The target is a putative acyltransferase from Cyanobacteriota, or possibly one domain of that protein. The site combines helical surface with acidic loops, and includes a hydrophobic patch formed by a proline, two leucines and a phenylalanine.

Target sequence: MPDVIIRIAQIPTEFPAIAAIRKTVFQEEQAVDPLLEFDGKDETSDHLIAYLNHQAVGTARIRYLDQQTAKIERLAVLSVARGQGIGRKMMEKALEVVASYNISEVIIHAQVYIKPLYQTLEFIEVGDIFIEAGIPHIEMRKKLK

The binder is an antibody Fv, numbered sequentially along each chain, and it starts as: VH: QVQLQESGPGLVKPSETLSLTCTVSGFSLWGFLWHWVRQAPGKGLEWLGVIWLEDSTKYNTPFTSRLTISVDTSKNQFSLKLSSVTAADTAVYYCARSDDSALSHWGQGTLVTVSS VL: EIVLTQSPDFQSVTPKEKVTITCRASQSIGTNLHWYQQKPDQSPKLLIKHASTLESGIPSRFSGSGSGTDFTLTINSLEAEDAATYYCQQGKNMPVTFGQGTKLEIK

Backbone model:
């Protein structure tokens, strides 16, 4: 069985690995402009890092919008590690982390094509489909008890 | 808070290399884009180039043959080298950080004069 | 390369008046337009990002509007401390570019 570890990253020491994953997935694969991909919010956010067989292969960013609301964003898995449920496991870990901070609601902007994954995690669609970077998205929310 | 401070010689002879360093405090260099911008006396702002992730760079077209921007992560610094300078390169040089494409943090600037 | 043209180049203004500065981009940049204030012998200071978002710590008399190619910086009730040169900047494409600047002086 592959060794998969997902945890809160230590910043700044692990940020180089996180930034490299985001460069590969967002800037190179998805052609996201680096001027926009680094938005100045990384230092005040929590970051998840996923290791597969001791190699950093995935990340997500948890941003606290206020005392009750968090947004999960910048979810990325390197192509060599896709198809092994790492993205789902990172979302599950993110939900555990924010619940431990008494967050009552979580927001994502989901690509419409992967919406079923988030529905299985009890996220509910809110509002209308919008286009971001040429891809249809929808806001989804999950209330935490 | 983030602070950026330029340092380097204030006087450079023509044909030599202008070399400046920006020391960043309060934040790591990682996860941001680091810019050099200059302003000739009485003139507007001119973007020189940017570096991110240690070795990804983009230089403004007039400077592509003369400009090198580099990072020293162990000192939390990034640097500018501009070769073959002339009097036209006399300017105040600023280092800056961008967030979401806006240059949100600036050094206080350092005047470099190119003169024999 | 995206050229930004500001108007006017210079304006002499009376305190308490409303001041409007424009910036026109040579091609559409969406809302990727930022405004800076620069006082003599100081570095530029970010005022407004993404056309209309006021930066933290900037007085509410400053506002911005526009999208596409036409952008406006407004100072609703000019104060003496607002005498400065103002620049617009786009970050839609590299190379990053600035407008030529608009100098405001107090009458």

Nothing here is measured; all structures and outcomes are computed predictions.

At the start, VH L33 lies against target P34, L35 and F38, while VH D100 and S101 make main-chain hydrogen bonds with target F38 and L35. VH W52 and S56 hydrogen-bond to target Q27 and K23, and VH R97 forms a salt bridge with target E43. Each candidate is built on and compared with the incumbent, the best design so far.

The first candidate is VH S98E, at a CDR-H3 serine that grazes target L35. With this substitution, the binder is predicted to bind less strongly. No reliable bound structure emerges, so we can only infer that a longer, charged side chain is unwelcome beside a leucine. The starting design stays.

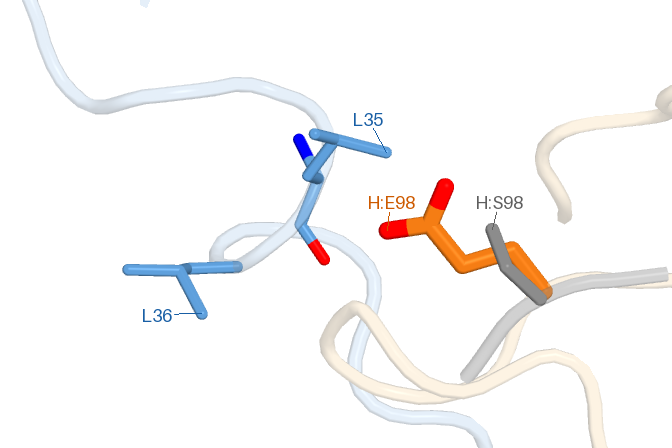
VH S98E is overlaid on the earlier design's pose, with the old side chain gray, the new one orange, and target L35 and L36 blue. Each close-up shows one of several predicted models, with close polar atoms joined by dashes; only those that persist from model to model count as bonds in the text.

Next comes VH D99E + VL M94L. The aspartate rests on target G40 and the methionine on target L35. For this variant, we'd expect binding to be far stronger than the incumbent's. VH E99 reaches target D39 as well as G40, and VL L94 covers target P34 and L35 while making a backbone hydrogen bond to D33. Elsewhere, VH W52 gains contact with target F38, VH S101 meets target L36, and VL N93 hydrogen-bonds to target D33, although the VH R97 salt bridge is lost. A closer fit along this stretch probably outweighs that loss, but neither substitution can be credited alone. Both carry forward.

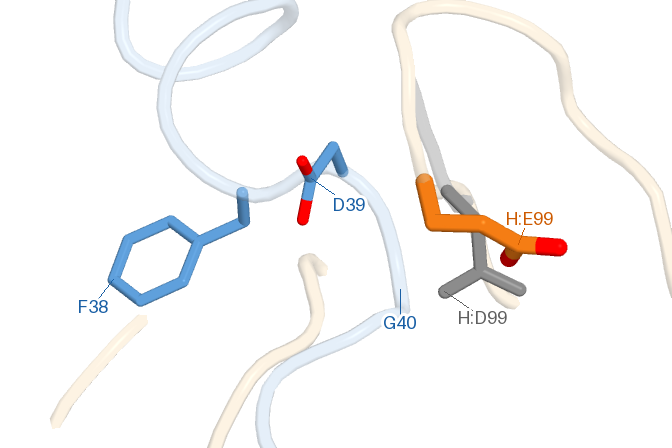
VH D99E is shown with target F38, D39 and G40.

In VH S56Y + E99V, the serine's partner is target K23, and the glutamate lies along target D39 and G40. Compared with the incumbent, this pair produces much looser predicted binding. The model cannot place the complex with confidence. Tyrosine may be too bulky to preserve the hydrogen bond, or valine too short to follow the loop. Neither is kept.

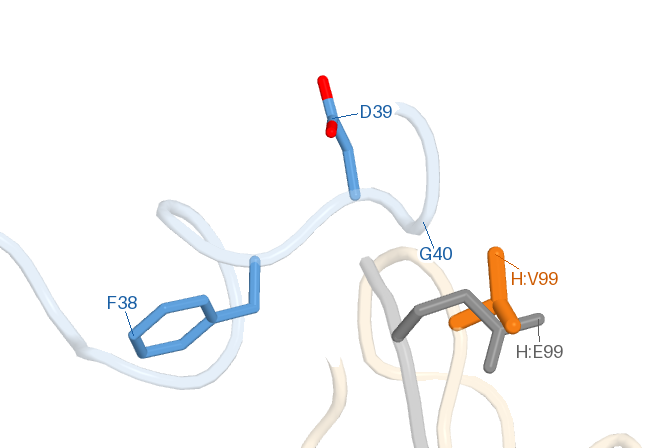
VH E99V is shown with target F38, D39 and G40.

Now consider VH S101M + VL G91M. The serine bonds through its backbone to target L35 and touches both L35 and L36, which the glycine only brushes. Edited this way, the binder is expected to bind far less strongly, and the incumbent stands. There is no dependable structure to inspect, but two long side chains replacing small ones could crowd the same pair of leucines.

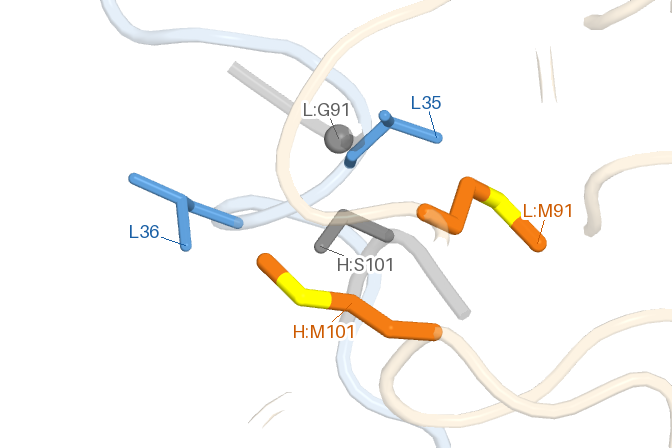
VH S101M + VL G91M appears beside target L35 and L36.

VH F32K + S101I changes that serine again, along with a CDR-H1 phenylalanine resting on target G40. Here we'd expect binding far weaker than the incumbent's, so the pair is dropped. The bound arrangement is uncertain. Lysine might seem suited to an acidic loop, but lost aromatic packing or crowding by the branched isoleucine could outweigh any attraction.

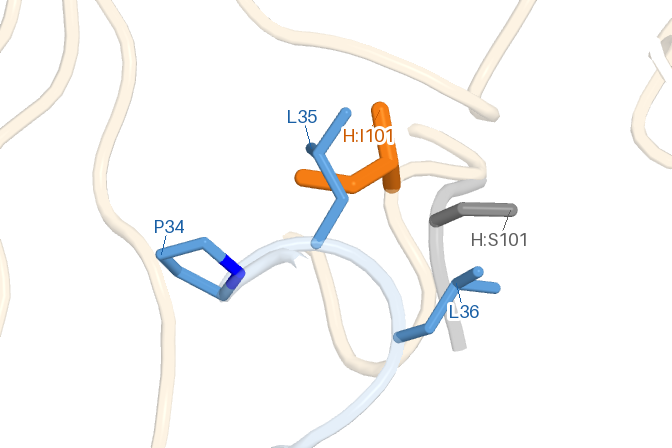
VH S101I is overlaid on the earlier design's pose, near target P34, L35 and L36.

VH G31N + VL N32L alters two marginal contacts: the glycine is near target F15, F38 and D42, and the asparagine near target L36. Relative to the incumbent, it produces looser predicted binding and is set aside. VL L32 settles against target L36, while VH N31 only skims F15, F38 and E43. VH L53 gains target F38, and VH S101 loses target L36. These contacts do not clearly explain the decline.

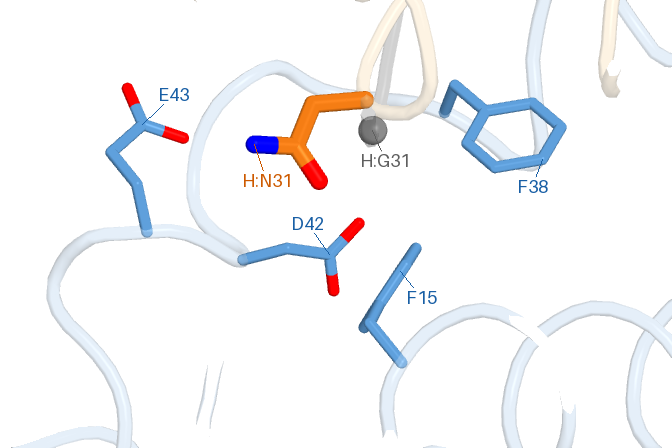
VH G31N is shown among target F15, F38, D42 and E43.

VL N32L + N93S repeats the substitution near target L36, this time also replacing the asparagine that hydrogen-bonds to target D33. With these changes, the binder is predicted to bind more strongly. VL L32 again packs against target L36, whereas VL S93 gives up the hydrogen bond and barely reaches D33 and L35. Pairing the two leucines plausibly gains more than the polar contact was worth. That would point to VH G31N as the previous candidate's liability, though no variant isolates it. This design becomes the incumbent.

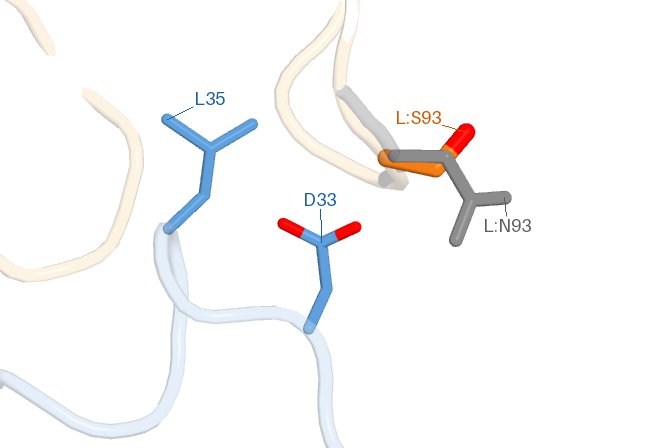
VL N93S is shown with target D33 and L35.

In VH S101T + VL L32S, the old serine holds target L35 through its backbone bond and packing, and the old leucine meets target L36. We'd expect much weaker binding than the incumbent's, and neither change is retained. No trustworthy pose is available. Serine probably sacrifices the hydrophobic contact with target L36, and threonine's extra methyl may disturb CDR-H3.

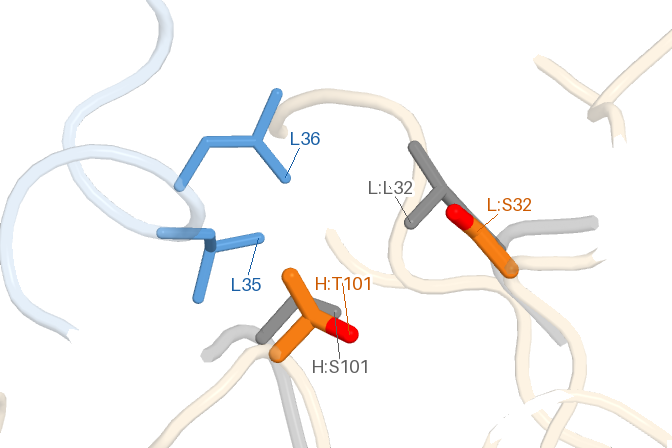
VH S101T + VL L32S appears beside target L35 and L36.

VH L53E + VL S93R replaces a CDR-H2 leucine lying on target A19 and K23, and the serine at the edge of target D33 and L35. Against the incumbent, it produces looser modelled binding. VL R93 does reach target D33, but VH E53 only grazes P16 and A19, and VH W52 loses its hydrogen bond to target Q27. Both new charges look complementary to the target, yet neither forms a salt bridge, so there seems to be little to repay the lost contacts. The incumbent remains.

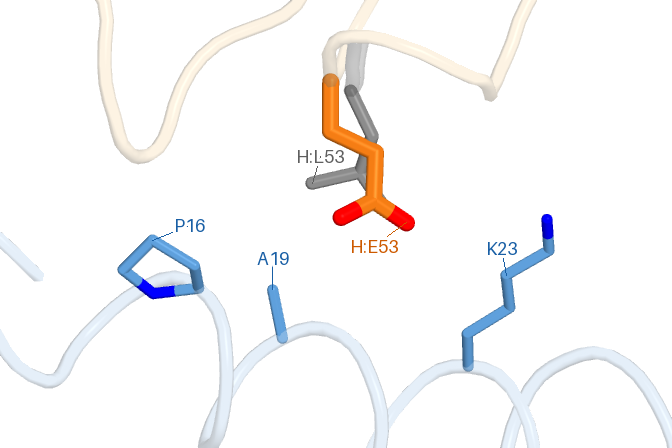
VH L53E is shown with target P16, A19 and K23.

VH L53S + S101T changes the same leucine, together with the serine bonded to target L35. If edited this way, the binder is predicted to bind far less strongly. VH S53 makes no lasting contact, and VH T101 touches target L35 and L36 without the backbone bond. VH E99 leaves target D39 and G40, while VH D100 loses its bond to F38 and sits near the like charge of D39. This suggests that CDR-H3 has slipped, though either substitution could contribute. The pair is discarded.

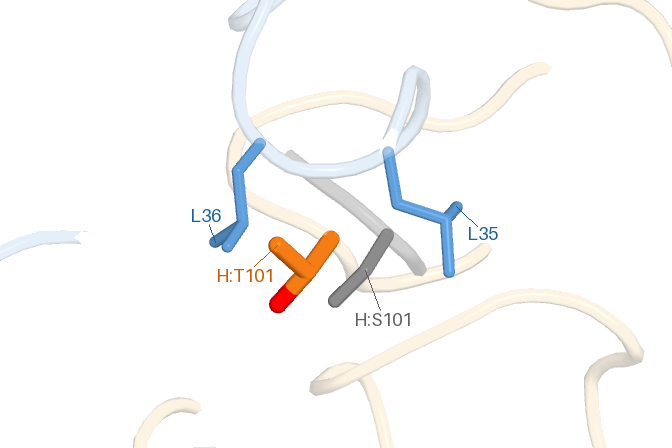
VH S101T is shown with target L35 and L36.

VL S93N + V96L restores asparagine near target D33 and enlarges a CDR-L3 valine that presses on target L35. For this candidate, we'd expect binding far weaker than the incumbent's, so it goes no further. Its placement on the target is unresolved. Because earlier incumbents accommodate VL N93, the larger leucine is the likelier cause.

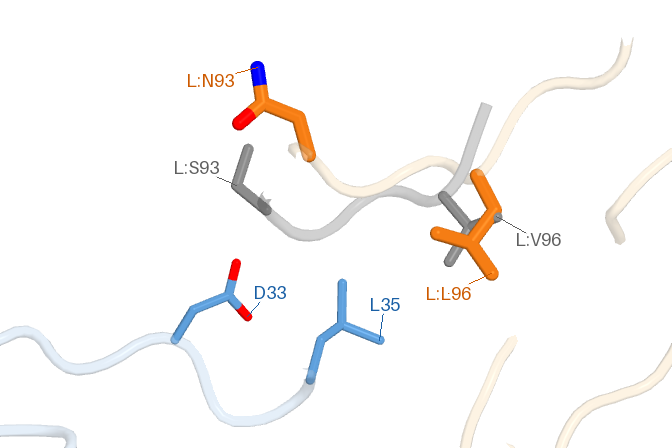
VL S93N + V96L appears beside target D33 and L35.

VH G31M + E99Y replaces the glycine bordering target F15, F38 and D42, and the glutamate on target D39 and G40. Compared with the incumbent, it produces roughly equivalent predicted binding. VH M31 packs against target F15, D42 and E43, and VH Y99 keeps the glutamate's partners. The added contact may be worth little, or the two effects may cancel. The incumbent is unchanged.

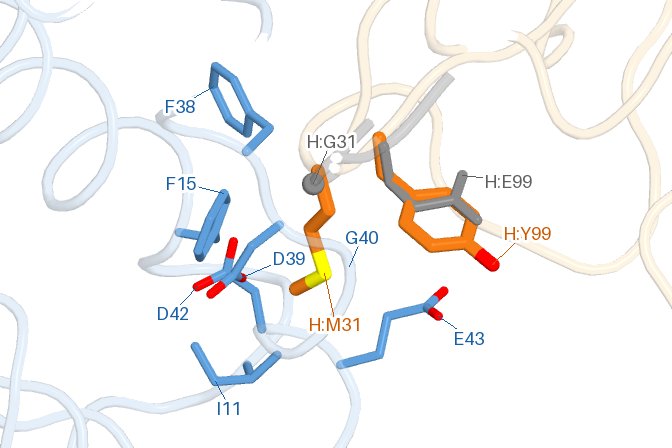
VH G31M + E99Y is shown with target residues including F15, D39, G40, D42 and E43.

In VL G91T + V96L, the glycine lightly touches target L35 and L36, and the valine packs against L35. With both replaced, the binder is expected to bind much less strongly. The new side chains barely meet target L35, and VL L94 loses its hold on D33, P34 and L35, although VH D100 gains a backbone bond to L35. The extra bulk appears to push CDR-L3 away. Neither substitution carries forward.

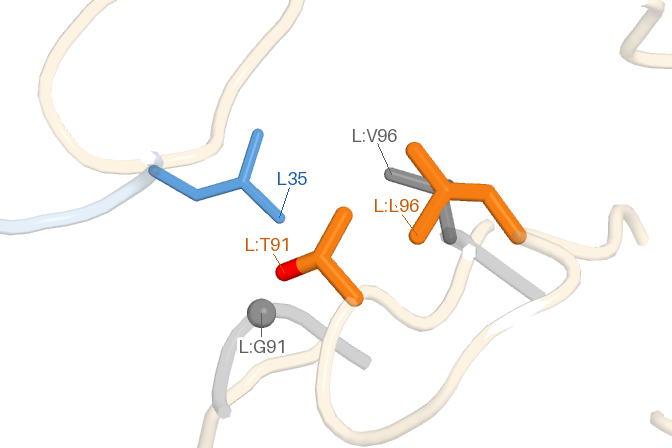
VL G91T + V96L appears beside target L35.

VH F32Y adds a hydroxyl to the ring resting on target G40. For this variant, we'd expect binding stronger than the incumbent's. The tyrosine keeps the G40 contact and also packs against target E43 and hydrogen-bonds to it. As a lone substitution it earns the credit, probably because it supplies a donor to the acidic residue while preserving ring packing. It is kept.

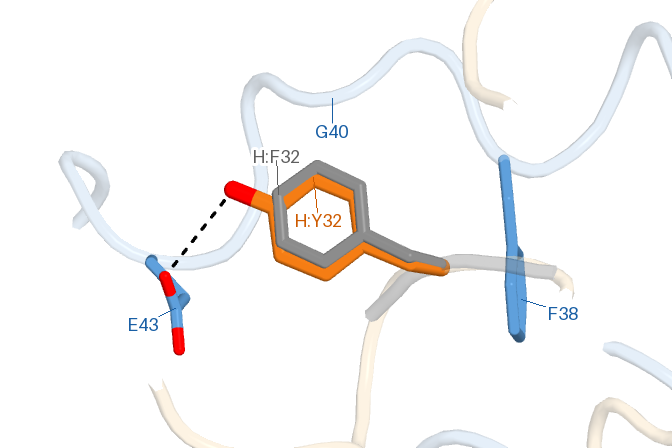
VH F32Y is shown with target F38, G40 and E43.

The best design overall thus carries VH F32Y + D99E and VL N32L + N93S + M94L. Its interface is confidently modelled, and it is predicted to bind far more strongly than the start.

Final sequence: VH: QVQLQESGPGLVKPSETLSLTCTVSGFSLWGYLWHWVRQAPGKGLEWLGVIWLEDSTKYNTPFTSRLTISVDTSKNQFSLKLSSVTAADTAVYYCARSEDSALSHWGQGTLVTVSS VL: EIVLTQSPDFQSVTPKEKVTITCRASQSIGTLLHWYQQKPDQSPKLLIKHASTLESGIPSRFSGSGSGTDFTLTINSLEAEDAATYYCQQGKSLPVTFGQGTKLEIK

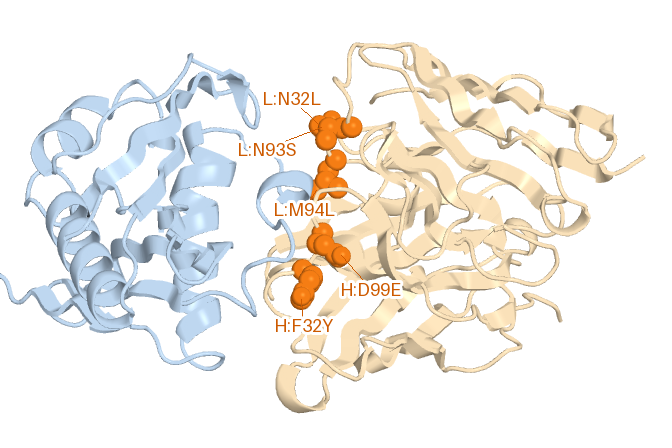
The whole final complex shows the target in pale blue and the binder in pale orange, with side chains that differ from the start as orange spheres.

The predictions favor a binder that fits closely around target P34, L35, L36 and F38. Hydrophobic side chains do much of this work: VH L33 and W52, leucines at VL 32 and 94, and valine at VL 96. VH D100 and S101 add main-chain hydrogen bonds. Around this core, the favored design has leucine at VH 53 against target A19, hydrogen bonds from VH W52 and S56 to target Q27 and K23, and tyrosine at VH 32 for target E43. VH 99 seems to suit a side chain long enough to span target D39 and G40, such as glutamate or tyrosine, while a hydrogen bond from VL 93 appears dispensable.

The predictions disfavor extra bulk close to target L35. Every candidate that enlarges VH S98, VH S101, VL G91 or VL V96 fares worse, as do both that make VH 53 polar. Apart from VH S98E, these warnings come from paired substitutions, so the overall pattern is firmer than the verdict on any one position.